# Reading a minibinder's interface, step by step

The target is a bacterial septum formation-related domain-containing protein.

Target sequence: MLVRLAALATAAALALGGCSPAESDPTEEQSSEQQGQSGGQSGDQSGEQSGEETETIEAPEPGVCRVLEPADIAEASNDTEPVDCAEPHNAETFLVASFGDELADAEYDDERQGQVVYDRCTKGFMKFTGANESLALRSVLSWAWWRPTQEEWDAGARWFRCDVVGGTDQSAELVELPETAKGVLLGIPGDRWMSCVQGDSVSGVPPVPCTEPHDWRAVTTIVVGQEKDKYPGDRLVEVLSRDYCSDSVGAWMNYPVDYEFAYTWFHKAEWEAGNRRSICWAGTKE

Starting minibinder: MKLKAKGRKIIIKESEDEIVFYDPKTQRTYVYRDGIVSSFPKPGPPKYSSLSFDELLEKLEVEKI

A model of the two together, with the target as the first chain:
Amino acid sequence: MLVRLAALATAAALALGGCSPAESDPTEEQSSEQQGQSGGQSGDQSGEQSGEETETIEAPEPGVCRVLEPADIAEASNDTEPVDCAEPHNAETFLVASFGDELADAEYDDERQGQVVYDRCTKGFMKFTGANESLALRSVLSWAWWRPTQEEWDAGARWFRCDVVGGTDQSAELVELPETAKGVLLGIPGDRWMSCVQGDSVSGVPPVPCTEPHDWRAVTTIVVGQEKDKYPGDRLVEVLSRDYCSDSVGAWMNYPVDYEFAYTWFHKAEWEAGNRRSICWAGTKE
Amino acid sequence: MKLKAKGRKIIIKESEDEIVFYDPKTQRTYVYRDGIVSSFPKPGPPKYSSLSFDELLEKLEVEKI
């Protein structure tokens, strides 16, 4: 979705990605450790005498840090052992909650789980990191969620866990987080947390932190519709996204005579999954 | 001559322009469009993917028939 406008002259090379570094508020050092080991695992301390299969129904702990692999994000459940948050990590748990009584009798595959999690983890991620929805989409940081295993669900477990993660299941590797990701996206986040793209197209490749060499920077987003609207059709979604991104990228660059912009728009599948935003990208050869 | 899930319940919706896969176990959606696989939680914004189409089929245990 790359569009090039007519070139005339650029009076000022806007330092588009080179601005600002200002940090957020100071953060108290946080040491999170796994709390009380008790609960769902019997025999966890004493010498193992038989291989009794005890399905844990105890929820994981909030505020815990982990080193995950991208493939872990695509799994239904995760039991990776925590690490000290002062050590290198790429995941931090910001919410642990229950699906509640309405889903107590639901099947493991009931899609209402995903709907609950989307609502809770999206809002929780923004509150925890300090991002608004637009900034969340323009960051290389994301959230991921997990629930109990099938066996634990059958035994009555009804928790879900949301983590800030340094990428997605499609990343080559997950970006290391600071000791805590709380507030990491407040104000004007540092370039290591912002999304940039290398190459000719903003589609089909994973973004990189804007501290890496790049050709494109995510600079804003547009809301194409409201939650309860009918899908407006591919043509309208693209035109609205293109026109907005052309204007907004020009404004972001302070209206140079010539500039490059791109947009990541979406189709019905993404709309039905809940998406309403397209991402605007500025051509920034850095 | 299309696609068939082998043992997992994968919901497949094919159209002229795209193939959409939904995995109820992980509650993730995958879209193959214009030669590119993307994935996202349901519901959620579009995300990139490094998977090829054949790698996606292998991951989801879907075969061409």

Every structure and every verdict on binding here comes from computation rather than measurement.

## The long loop and the strands before it

Does changing the binder's P to I at position 41, along with P to G at position 43, damage predicted binding? It doesn't; predicted binding improves.

Both positions lie in the long loop after the fifth strand. P41 has no steady partner, whereas I41 rests against the target's W143. P43 leans on the target's Y118, while G43 uses its backbone to hydrogen-bond with Y118 and with the backbone of the target's A273. Binder K42 and Y48 gain contacts too, although binder R33 loses its salt bridge to target E270.

Proline restricts the backbone and has no amide hydrogen to donate, so removing it plausibly lets the loop settle against the target. We cannot divide the credit between the replacements. Both enter the parent sequence, the best design so far, on which each new step builds.

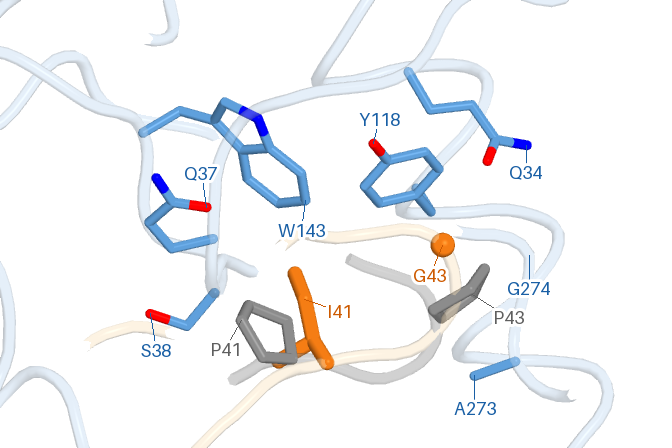
P to I at position 41 and P to G at position 43 near target Y118, W143 and A273, with old side chains gray, new ones orange and target residues blue. Dashes in these pictures mark polar contacts in a single prediction; the description keeps to bonds found in a majority of the models.

Can a variant with S to A at position 49 out-bind the parent sequence? No, it is predicted to fall short.

Farther along the same loop, S49 touches the target's Q170 and hydrogen-bonds to it. Alanine still touches Q170 but lacks the hydroxyl, and the bond disappears. The pose shifts, and binder R28 loses its hydrogen bond to the backbone of target I73. That small hydroxyl seems to help position the binder, and serine stays.

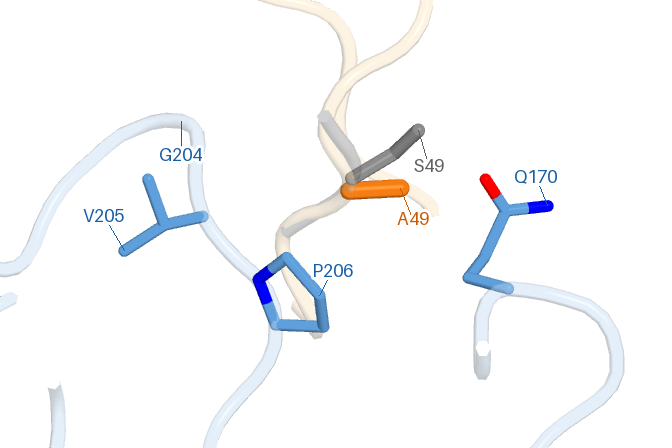
S to A at position 49, with target Q170, G204, V205 and P206.

Is predicted binding better after R to Y at position 33, or not? It is not; it's worse.

From the fourth strand, R33 lies against the target's H267 and hydrogen-bonds to it. Tyrosine keeps the contact without the bond. Elsewhere, binder K25 and T26 find new interactions, but binder R28 loses both its bond to target I73 and its salt bridge to target D169. These polar losses probably outweigh the gains, and arginine is kept.

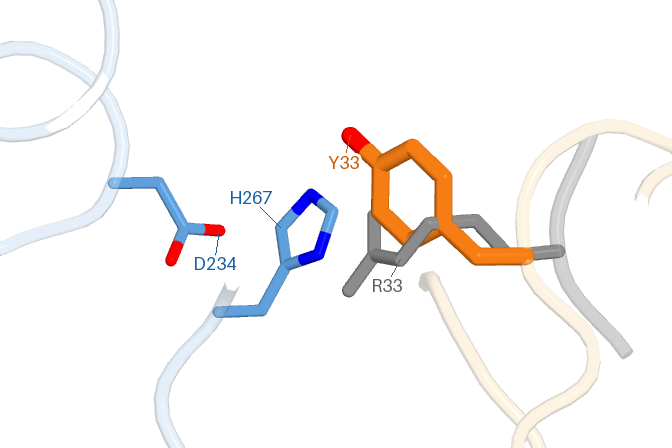
R to Y at position 33, with target H267 and D234.

For predicted binding, is F to L at position 40 an improvement or a regression? Neither; it performs about on par with the parent sequence.

Either side chain reaches from the fifth strand to the target's helical A269, E270 and A273. The pose shifts and some contacts are traded: binder R33 regains target E270, for example, while binder Y48 leaves target T264. This patch appears to accept a hydrophobic side chain with or without a ring. The parent sequence retains F40.

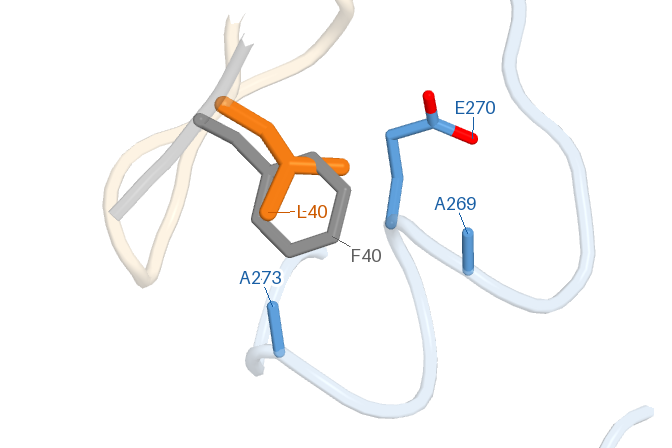
F to L at position 40, beside target A269, E270 and A273.

Does G to D at position 43, together with Y to F at position 48, harm predicted binding? It does; binding suffers in the model.

D43 touches the target's Y118 but makes neither of glycine's backbone hydrogen bonds. F48, also in the long loop, keeps tyrosine's contacts with target S203, G204 and T264, and adds V205. Suspicion falls on position 43, where glycine may allow a backbone shape that proline and aspartate resist. Still, the missing tyrosine hydroxyl could matter too, and neither replacement is kept.

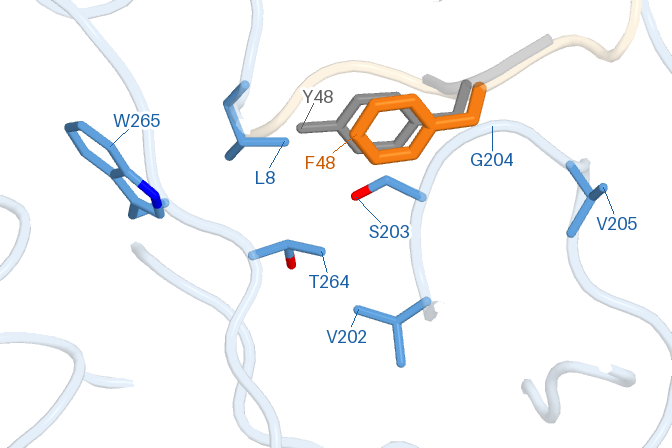
Y to F at position 48, with target S203, G204, V205 and T264.

## The central strands and their surroundings

Can a variant with V to I at position 20 and F to L at position 53 out-bind the parent sequence? Yes, the prediction says it can.

V20, in the third strand, has no steady target contact, and the slightly larger isoleucine only grazes the target's A269. Position 53, in the binder's helix, has no steady contact before or after. Binder R28 even loses its bond to target I73, so the contacts do not explain the gain. A change in the binder's own packing is one possibility. Both replacements are carried forward.

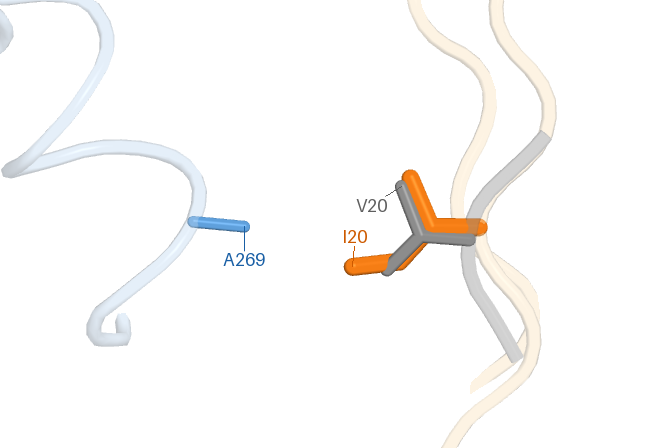
V to I at position 20, near target A269.

Does predicted binding get better with Q to E at position 27, or not? No, it gets worse.

Q27, in the fourth strand, hydrogen-bonds to the target's backbone at D110 and G114 and nestles against E111 and Q113. Glutamate is left merely touching G114. The pose shifts, separating binder P24 from target D109 and breaking the bond from binder G43 to target Y118.

Glutamate has nearly glutamine's shape, but its charged side chain cannot donate a hydrogen bond. It is probably also repelled by the target's acidic D109, D110 and E111. Glutamine stays.

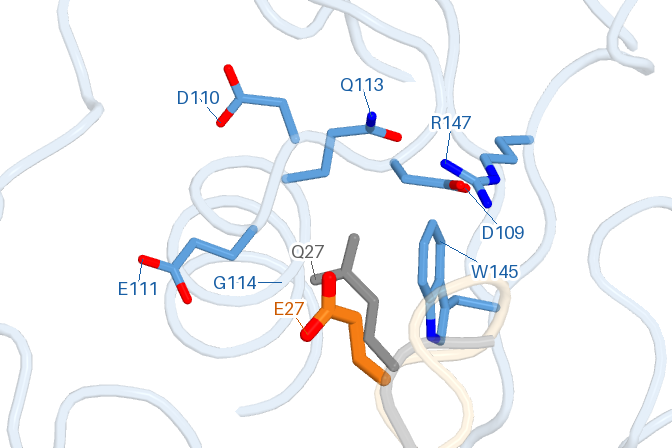
Q to E at position 27, among target D109, D110, E111, Q113 and G114.

Is R to A at position 28, paired with Y to I at position 48, an improvement or a regression in predicted binding? A regression, and a large one.

R28, on the fourth strand, forms a salt bridge with the target's D169, whereas the short, uncharged alanine has no steady partner. In the long loop, I48 keeps contact with target S203 and picks up G204, but loses T264. The pose shifts, and a few new contacts elsewhere fail to compensate. The broken salt bridge is a likely cause, though this step cannot separate it from the loss of the aromatic ring. Both replacements are dropped.

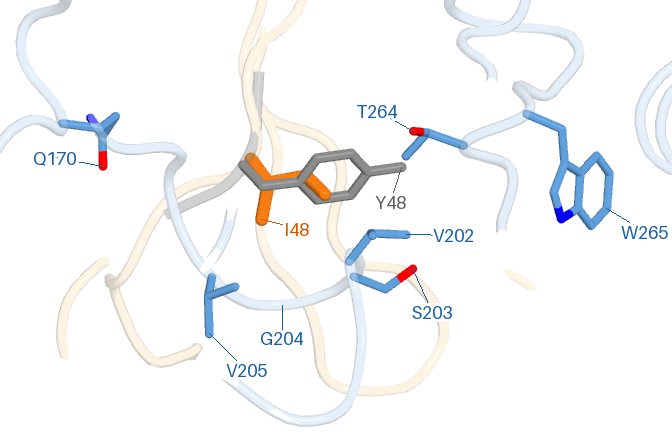
Y to I at position 48, with target S203, G204 and T264.

Does Y to P at position 30 damage binding to the target? It does; predicted binding suffers severely.

Y30 hydrogen-bonds to the target's D169 from within the fourth strand. With proline there, the binder cannot be placed reliably on the target, so we have no new contacts to read. Proline fits poorly inside a sheet, and it may distort the strand that presents binder Q27, R28 and R33. Tyrosine remains.

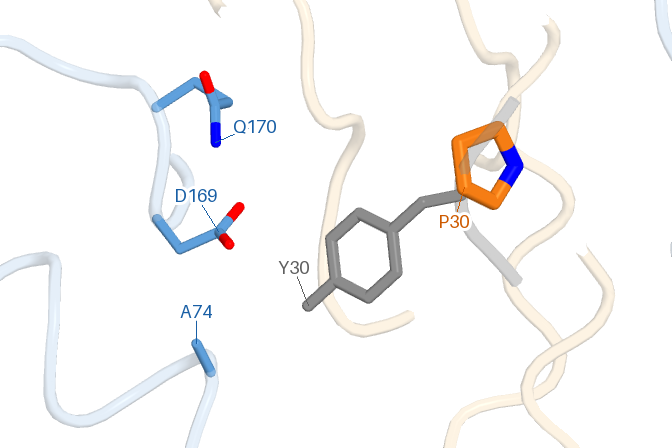
Y to P at position 30, with target A74, D169 and Q170.

Can the variant with K to E at position 25 bind more strongly than the parent sequence? Yes, it is predicted to.

In the loop between the third and fourth strands, either residue touches the target's A76 and hydrogen-bonds through its own backbone to the target's R147. The differences lie elsewhere: binder T26 reaches target A76, binder R28 recovers its bond to target I73, and binder K42 meets target G114, while binder Y30 lets go of target D169.

A negative charge may suit the neighborhood of R147 better than a positive one, although no salt bridge to it appears. E25 joins the parent sequence.

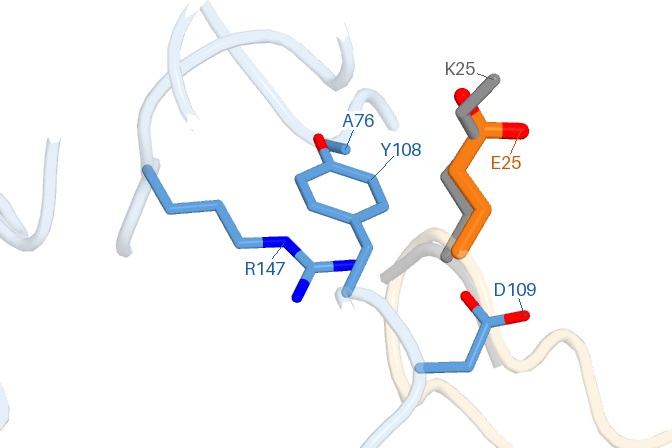
K to E at position 25, with target A76, Y108, D109 and R147.

Is predicted binding better after Q to Y at position 27 and G to A at position 44, or not? It is not; it's far worse.

Y27 keeps the hydrogen bond to the target's D110 backbone and presses against E111, Q113, G114 and W145, but the bond to G114 is gone. Binder P24 again parts from target D109, though new hydrogen bonds form elsewhere. In the long loop, G44 brushes target Y118 and N275, and alanine brushes only N275.

Both replacements tried at position 27 give up the G114 bond, which suggests that glutamine's paired bonds matter more than added bulk. Alanine may also restrict the loop, so the blame remains uncertain. Neither is kept.

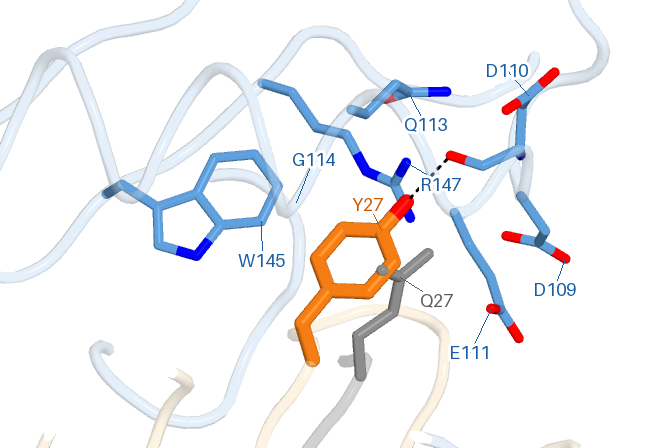
Q to Y at position 27, among target D110, E111, Q113, G114 and W145.

## The first two strands and the long loop

Does K to S at position 13 bring an improvement or a regression in predicted binding? Neither; the two designs are roughly level.

This second-strand position has no steady target contact with either residue, so lysine's length and charge probably matter little to the interface. The parent sequence keeps K13.

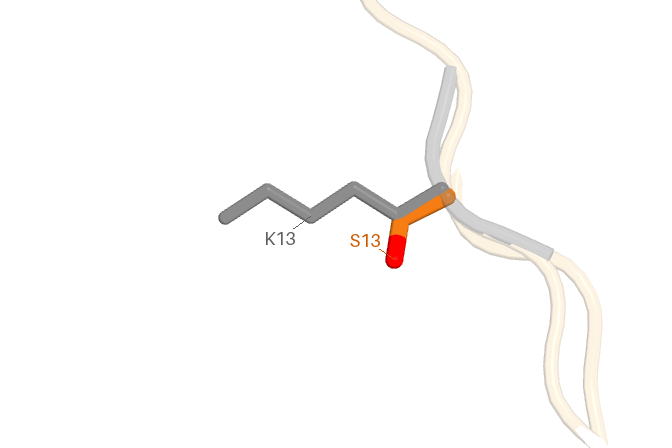
K to S at position 13, with no target residue close enough to draw.

Does A to S at position 5, combined with K to S at position 13, hurt predicted binding? It doesn't; computed binding holds about steady.

Position 5 lies in the first strand and, like position 13, makes no lasting contact with the target before or after. Small polar side chains seem tolerated at both sites, but neither replacement is adopted.

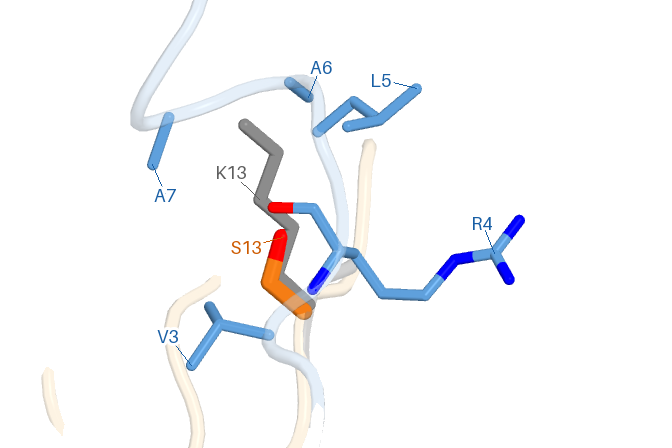
K to S at position 13, with target V3, R4, L5, A6 and A7.

Can a variant with P to K at position 46 out-bind the parent sequence? No, in the prediction it falls short.

In the long loop, P46 only skims the target's W265, F266, E270 and N275. Lysine hydrogen-bonds to the W265 backbone, lies along F266 and E270, and forms a salt bridge with E270. However, the pose shifts, and binder R33 trades its own bridge to E270 for one to target D234.

Lysine may be competing for a partner that is already engaged, or the loop may miss proline's stiffness. More contacts at one position need not make a better interface, and P46 stays.

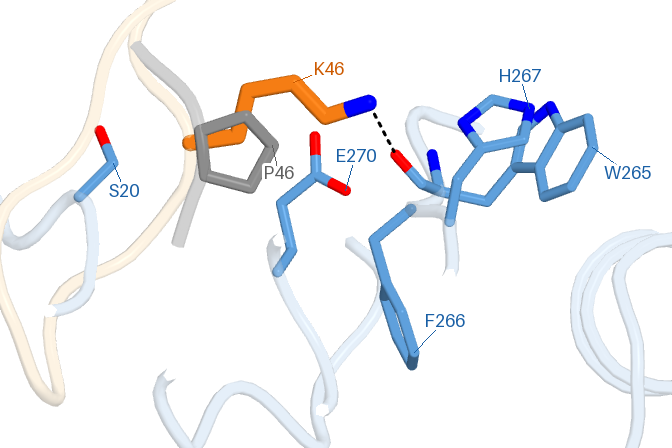
P to K at position 46, with the old binder laid onto the new pose beside target W265, F266, H267 and E270.

## The whole interface

The best design overall is: MKLKAKGRKIIIKESEDEIIFYDPETQRTYVYRDGIVSSFIKGGPPKYSSLSLDELLEKLEVEKI

It carries V to I at position 20, K to E at position 25, P to I at position 41, P to G at position 43 and F to L at position 53. It is predicted to bind far better than the starting design, and its interface is modelled with confidence.

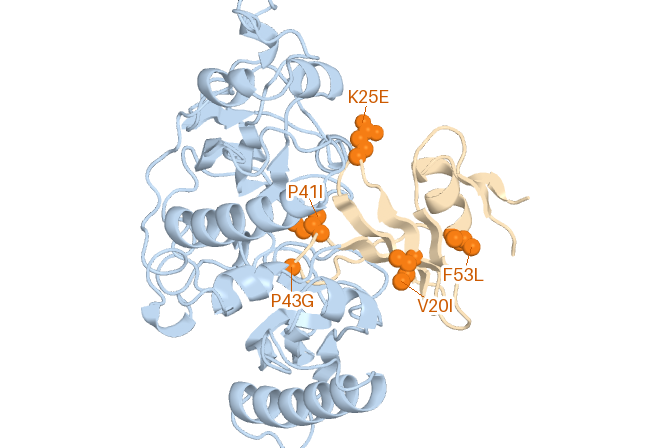
The final complex, with the target pale blue, the binder pale orange and side chains that differ from the start as orange spheres.

So what does this target want? Along the binder's fourth strand, the predictions favor specific polar pairings: glutamine at 27 for the target's D110 and G114 backbone, arginine at 33 for its H267 and E270, and probably arginine at 28 for its D169. At position 25, near target R147, they prefer glutamate to lysine.

On the fifth strand, they accept phenylalanine or leucine at 40 against the target's helix. In the long loop, they favor proline at 46 and serine at 49, whose partner is target Q170. Isoleucine at 41 against target W143, glycine at 43 for backbone hydrogen bonds and tyrosine at 48 are supported only by paired replacements, as are isoleucine at 20 and leucine at 53.

The predictions argue against proline at position 30, a negative charge beside the target's D109 to E111, and new contacts that come at the cost of established hydrogen bonds and salt bridges.